Designing a minibinder against a VapC ribonuclease

The target is a VapC toxin family PIN domain ribonuclease from Ponticaulis sp.: MLDGADVFLDTSVLLYAALSKQDAPASFEKARQIILEENFATSSLILTEFFDIATNRGAVPLRKQAAADWIEKLALKPCQTVDSGLVKEGVALSAELEIPLRDALLILSARRLSCSKIYTERLYGLRLPDLEIINPFK

The starting binder has 74 residues: MSLFSGLSSEDRRRRRRLRRRLMRLFNPLLLISADLRSEERRRRGGSSSSEVEAIFDLIHAIMEYLVRLMRRLR

A model of the two together, with the target as the first chain:
């Protein structure tokens, strides 16, 4: 039985909250507000992407210990495991919607956790009957 | 123990409200913990580093405890 959440967060939300105070302060503040106020969830794919990008990119990357601490806390929230079954479903959905596999996995993970919303800068304009895709930074 | 056995609809609504309140305590601690770790990189001082680690551990333990409470209210 999976824990549920209201909102699924794409990797960029976490990156803004962790890294962007100086170079994108409005996005930083919005991402922090989302984390404070929402019953949010992530997935093992999102956490993996966060660690890799946060420790390797930007003018001042996070130290690996700081990124690991973020992972440790984020893992206490609902987190969708991305196993081979979900990946196979993602391949089918990716072909159906003509979107990248990782974006299909974003949608499937949100569905598995019964989220009603996805916060992402990707998939702009995509309309789904069961999920509201929102770019909170626009 | 008395709070959550043999749930009625009324008890389920009460549990959801309690979980939401606990989440409001949990979410800020995540950000506080992240900020404390980030601030540590610029500060130097042997005993203060040790004290910061103790505070960090306490915050994490509180967060784990809050998760256990929220799960019991499901």
């Amino acid at each position: 039985m999976l824990d549920g959440a209201d909102v699924f967060l794409d990797t960029s939300v976490l990156l803004y909250a962790a890294l962007s105070k100086q170079d994108a302060p409005a996005s930083f503040e919005k991402a922090r507000q989302i984390i404070l106020e929402e019953n949010f969830a992530t997935s093992s794919l999102i956490l993996t992407e966060f660690f890799d990008i946060a420790t390797n990119r930007g003018a001042v990357p996070l130290r690996k210990q700081a990124a690991a601490d973020w992972i440790e806390k984020l893992a206490l929230k609902p987190c969708q495991t991305v196993d081979s079954g979900l990946v196979k479903e993602g391949v089918a959905l990716s072909a159906e919607l003509e979107i990248p596999l990782r974006d299909a996995l974003l949608i499937l993970s949100a569905r598995r956790l019964s989220c009603s919303k996805i916060y992402t800068e990707r998939l702009y304009g995509l309309r789904l009957p069961d999920l509201e895709i929102i770019n909170p930074f626009k | 123990m008395s709070l959550f056995s043999g749930l009625s609809s009324e008890d389920r609504r009460r549990r959801r409200r309690l979980r939401r309140r606990l989440m409001r305590l949990f979410n800020p601690l995540l950000l506080i913990s992240a900020d404390l770790r980030s601030e540590e990189r610029r500060r130097r001082g042997g005993s203060s580093s040790s004290e910061v680690e103790a505070i960090f551990d306490l915050i994490h333990a509180i967060m784990e405890y809050l998760v256990r409470l929220m799960r019991r209210l499901r």

The binder's first helix lies against the target's R32 to N39 stretch and the helix carrying W70 and K73. Its second helix meets target K73 and L76, then ends near target D3. The structures and outcomes here are model predictions, and experiments might show something different. Each variant edits the parent, the best binder so far, and edits carry forward only when a variant becomes the parent.

Problem: What happens with R to I at position 37 and R to Y at position 71?

Solution: The variant is expected to be a weaker binder. The arginines formed salt bridges with target D69 and D3, respectively. Isoleucine only rests against D69, and tyrosine finds no lasting partner. Binder R41 takes over the D69 bridge, apparently without making up the difference.

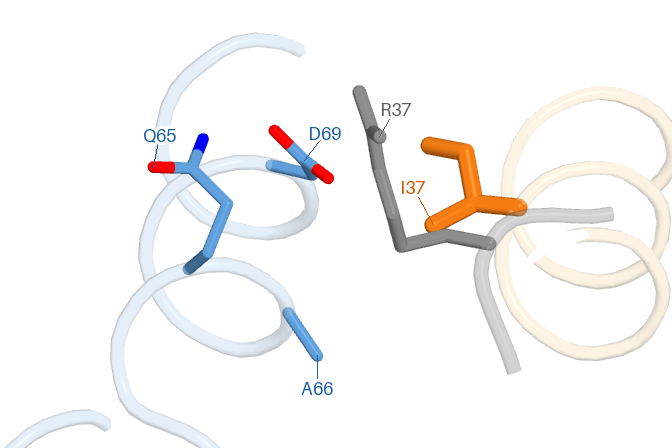
R to I at position 37 beside target Q65, A66 and D69, with the old side chain gray, the new one orange and the target blue. Here and below, any dashes link polar atoms that lie close in one sampled model; a bond that most other predictions lack is treated as absent in the text.

Problem: What does N to E at position 27 do?

Solution: A far weaker binder is expected, and it cannot be placed reliably. In the parent, this first-helix asparagine hydrogen-bonds to target K77 and the backbone of I35, L36 and E38. Glutamate cannot donate hydrogen bonds to backbone oxygens, a likely explanation.

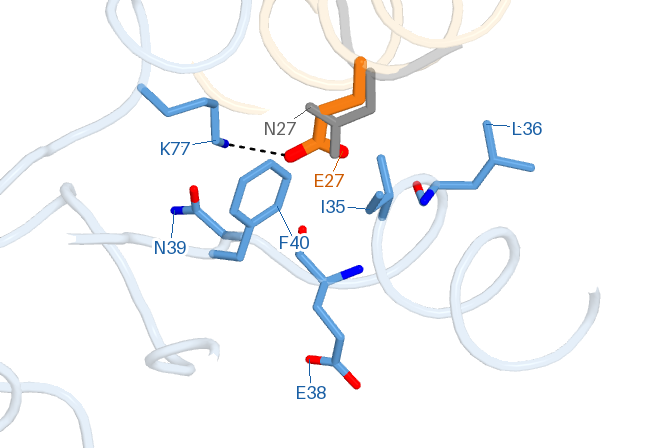
N to E at position 27, with target I35, L36, E38 and K77.

Problem: How about R to Y at position 37?

Solution: Predicted binding is about the same. Tyrosine lies against target Q65 and A66 and gives up the D69 salt bridge, so that bridge seems replaceable.

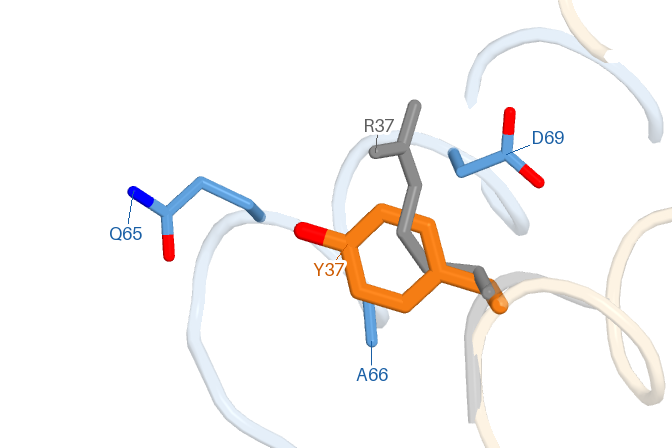
R to Y at position 37, with target Q65, A66 and D69.

Problem: What follows from D to Q at position 35 and M to E at position 63?

Solution: The pair is expected to make a weaker binder. Binder Q35 trades a salt bridge with target R32 for hydrogen bonds and contact with W70. Binder E63 gains a salt bridge to target K73 but loses methionine's nonpolar contact with L76. Either trade could be responsible.

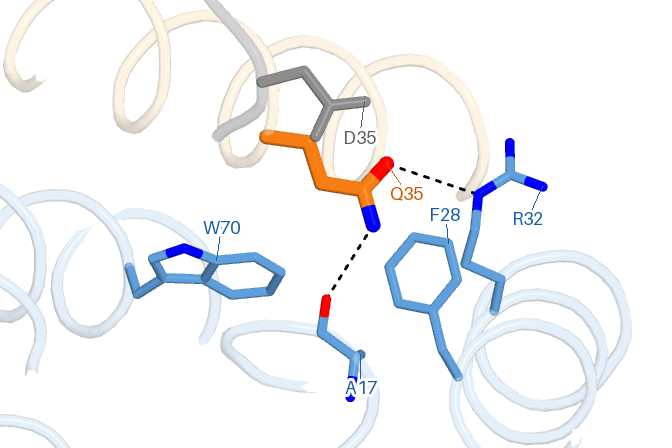
D to Q at position 35, with target A17, R32 and W70.

Problem: What about R to Q at position 41 with F to T at position 56?

Solution: This is expected to be a stronger binder and becomes the parent. Where arginine only grazed a target loop, glutamine hydrogen-bonds to the backbone of its P61 and R63 and nestles against L62. An amide suits exposed backbone, though binder T56, lightly touching target D69 and K73, may also contribute.

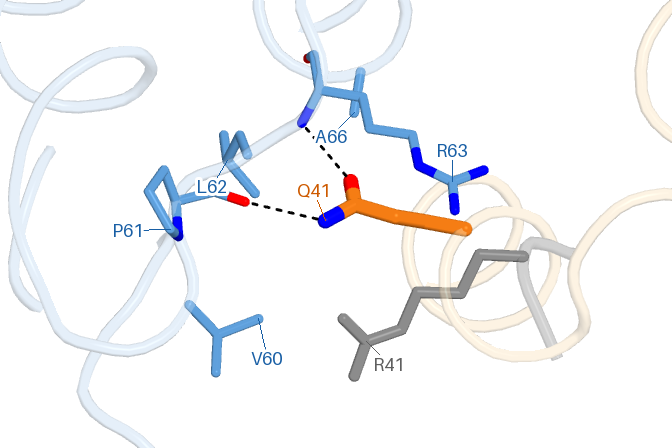
R to Q at position 41, with target P61, L62 and R63.

Problem: How does L to Q at position 31 fare?

Solution: Expect a far weaker binder, with no dependable placement. Leucine sat against target R32, I35 and L36, a largely greasy contact that probably suits a polar amide poorly.

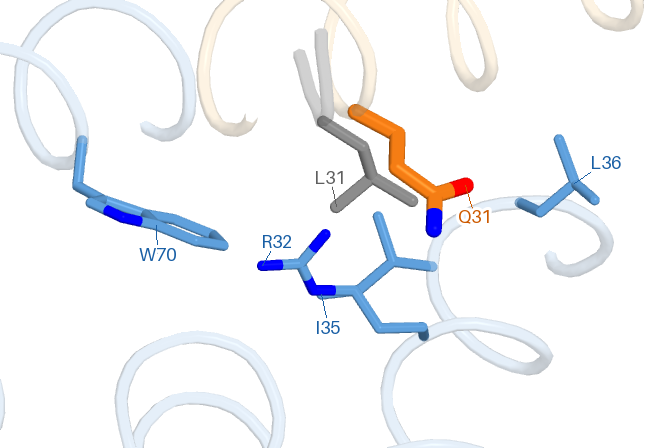
L to Q at position 31, with target R32, I35, L36 and W70.

Problem: What do M to L at position 23 and S to M at position 33 do?

Solution: Together they are expected to give a weaker binder. Leucine keeps the contact with target N39, while the new methionine exchanges serine's hydrogen bond to target D69 for packing against K73. That bond may matter, but neither edit is isolated.

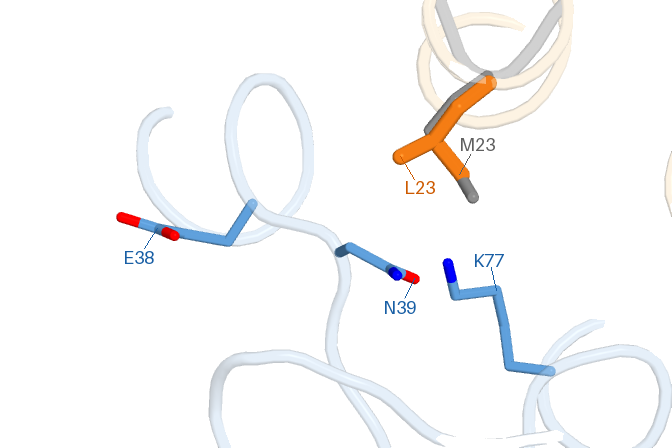
M to L at position 23, with target E38, N39 and K77.

Problem: What comes of R to L at position 24 and R to Q at position 74?

Solution: A stronger binder is expected, making this the parent. Binder L24 brushes target L36, where arginine had no stable contact. At the binder's tip, contact with target D3 gives way to hydrogen bonds with the backbone of target M1 and L2. Either edit could supply the gain.

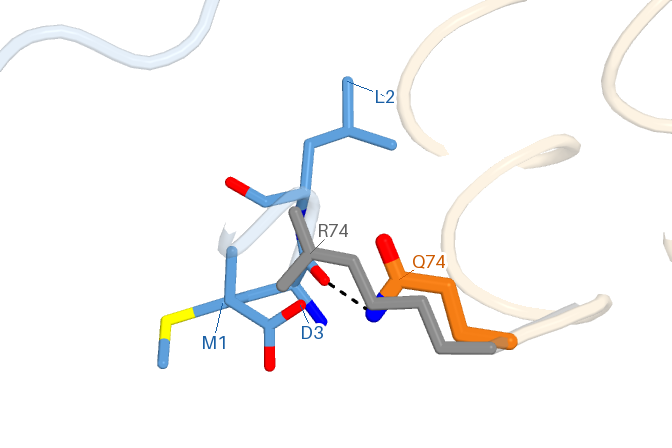
R to Q at position 74, with target M1, L2 and D3.

Problem: How about N to S at position 27 with M to Q at position 70?

Solution: This variant is expected to be a weaker binder. Serine keeps the hydrogen bond to the backbone of target I35 but loses those to L36 and E38, probably because it is shorter and lacks the amide. Binder Q70 still touches target L2, though it may share responsibility.

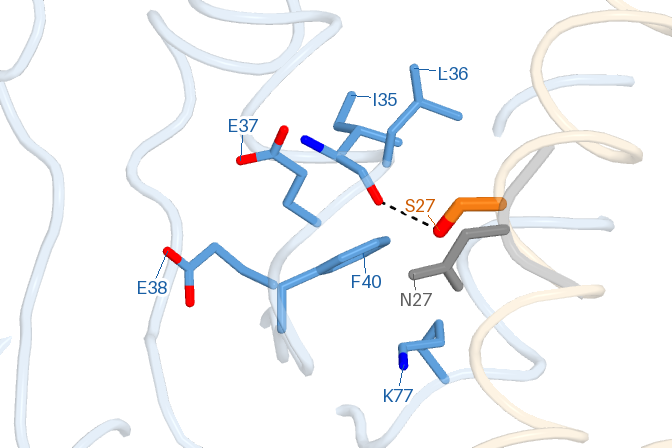
N to S at position 27, with target I35, L36 and E38.

Problem: What happens with R to A at position 37 and E to P at position 64?

Solution: The expected result is a weaker binder. Alanine touches target D69 instead of Q65 and A66, and proline loses contact with target L76. Proline may also distort the second helix, which would fit binder H60 letting go of target E72 and L76.

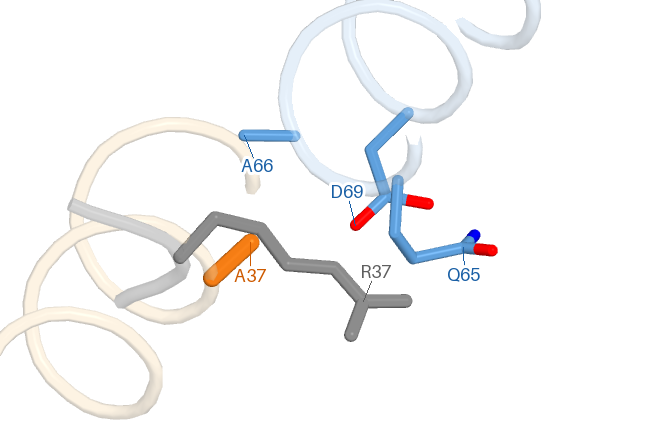
R to A at position 37, with target Q65, A66 and D69.

Problem: What about L to E at position 30 plus L to Q at position 31?

Solution: This is expected to be a far weaker binder, and its placement is uncertain. The leucines covered a nonpolar patch including target I35, L36, W70 and L74, where burying polar groups is probably costly. Binder Q31 was already very damaging alone, so the glutamate's share is unknown.

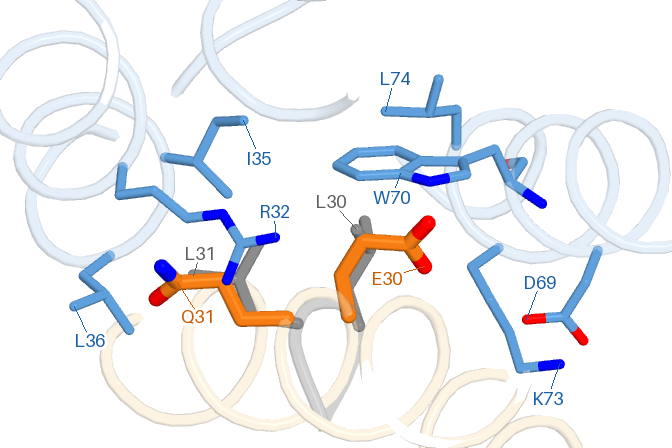
L to E at position 30 and L to Q at position 31, overlaid on the parent's pose near target L36, W70 and L74.

Problem: How do P to A at position 28 and R to N at position 37 fare?

Solution: The variant is expected to be a stronger binder and takes over as parent. Asparagine keeps contact with target A66 and hydrogen-bonds to D69. Alanine touches target L36 less than proline did but may steady the first helix. Their contributions cannot be separated.

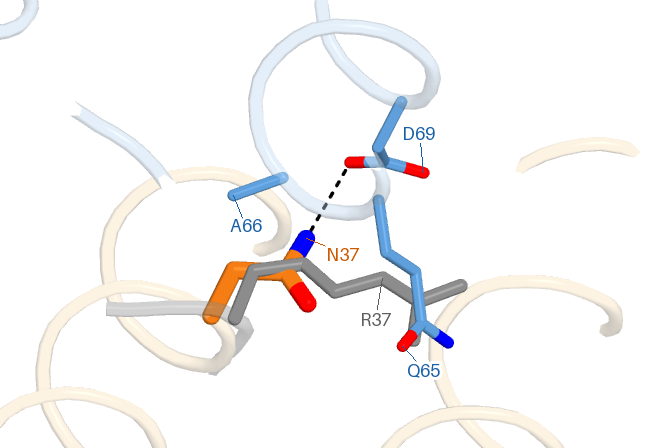
R to N at position 37, with target Q65, A66 and D69.

Problem: What follows from R to N at position 71 and Q to R at position 74?

Solution: Expected binding is essentially unchanged. Binder R74 forms a salt bridge with target D3, replacing the hydrogen bond glutamine makes there in this parent, perhaps an even trade. Binder N71 only skims the target's N-terminus.

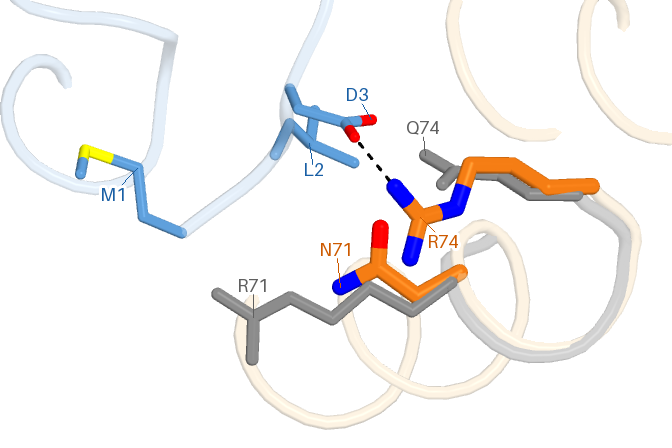
R to N at position 71 and Q to R at position 74, with target M1, L2 and D3.

Problem: What does S to A at position 48 do?

Solution: An equally strong binder is expected, more or less. This serine in the binder's connecting loop had no consistent partner, and alanine merely grazes target R63 and Q65.

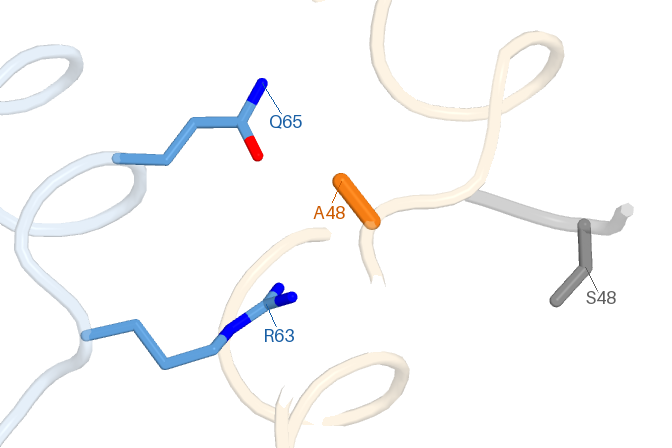
S to A at position 48 near target R63 and Q65, with the parent overlaid on the new pose.

Problem: How about E to D at position 40?

Solution: This one is expected to be a stronger binder and becomes the parent. Glutamate hardly met target R63, whereas aspartate forms a salt bridge with it, and the backbone of binder G45 and S47 now hydrogen-bonds to it too. With charge unchanged, the shorter side chain probably offers better geometry.

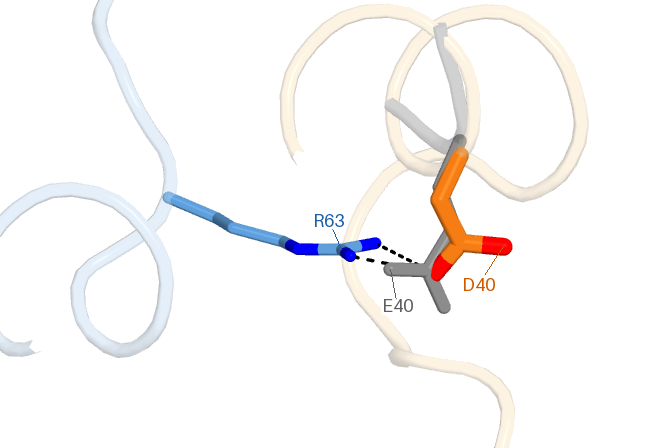
E to D at position 40, with target R63.

Problem: What comes of L to I at position 30 and L to A at position 31?

Solution: A weaker binder is expected. Isoleucine keeps target W70 but swaps K73 and L74 for K77, while alanine scarcely reaches target R32 and L36. Both remain nonpolar, suggesting that size and shape matter too.

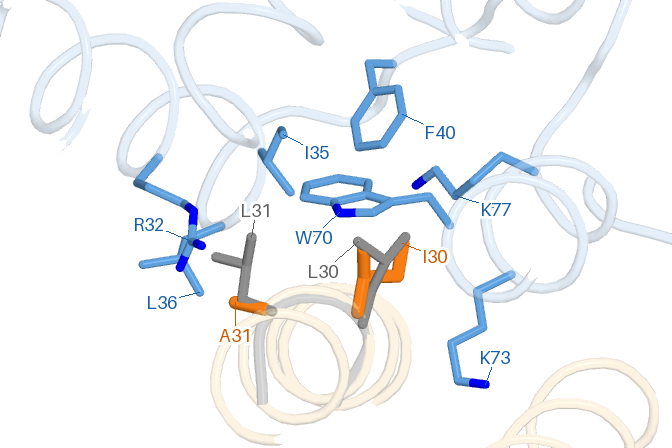
L to I at position 30 and L to A at position 31, with target R32, L36, W70 and K77.

Problem: What about M to D at position 1 with R to A at position 68?

Solution: Predicted binding stays about level. Neither binder position holds a lasting contact with the target, before or after.

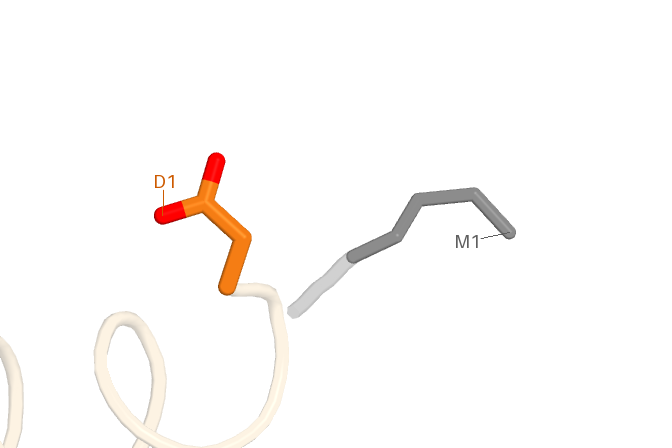
M to D at position 1, with the parent overlaid on the new pose and no target residue nearby.

Problem: What happens with Q to E at position 41 and S to A at position 47?

Solution: The variant is expected to be a weaker binder. Both positions disengage from the target's P61 to R63 loop, and binder D40 loses its salt bridge. Glutamate's inability to donate hydrogen bonds is a plausible cause, though alanine may also reshape the binder's loop.

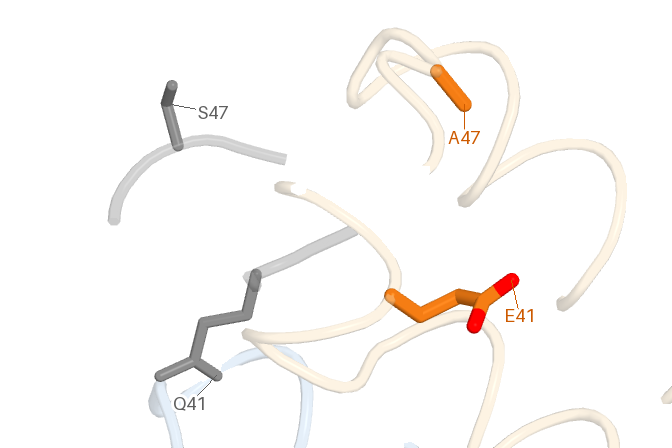
Q to E at position 41 and S to A at position 47, with the parent overlaid on the new pose and no target residue nearby.

The best design overall carries L24, A28, N37, D40, Q41, T56 and Q74. It has a confidently predicted interface and is expected to be a far stronger binder than the start: MSLFSGLSSEDRRRRRRLRRRLMLLFNALLLISADLNSEDQRRRGGSSSSEVEAITDLIHAIMEYLVRLMRRLQ

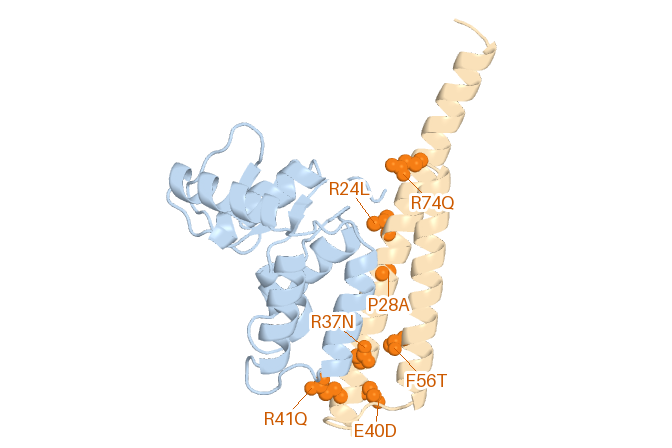
The final complex, with the target pale blue, the binder pale orange and side chains that differ from the start as orange spheres.

Against this target, the predictions favor an interface centered on the binder's first helix: asparagine at 27 to bond with the target's backbone, and leucines at 30 and 31 to cover the patch around target L36 and W70. Farther along, they favor a short acid at 40 for target R63 and a neutral amide at 41 for that loop's backbone. Support is less direct for binder S33 and N37 beside target D69, binder D35 beside target R32, and binder M63 against target L76, since it comes from paired edits.

The predictions argue most strongly against glutamate at 27 and glutamine at 31. Paired edits also caution against shrinking either position, placing an acid at 41 or putting proline in the second helix.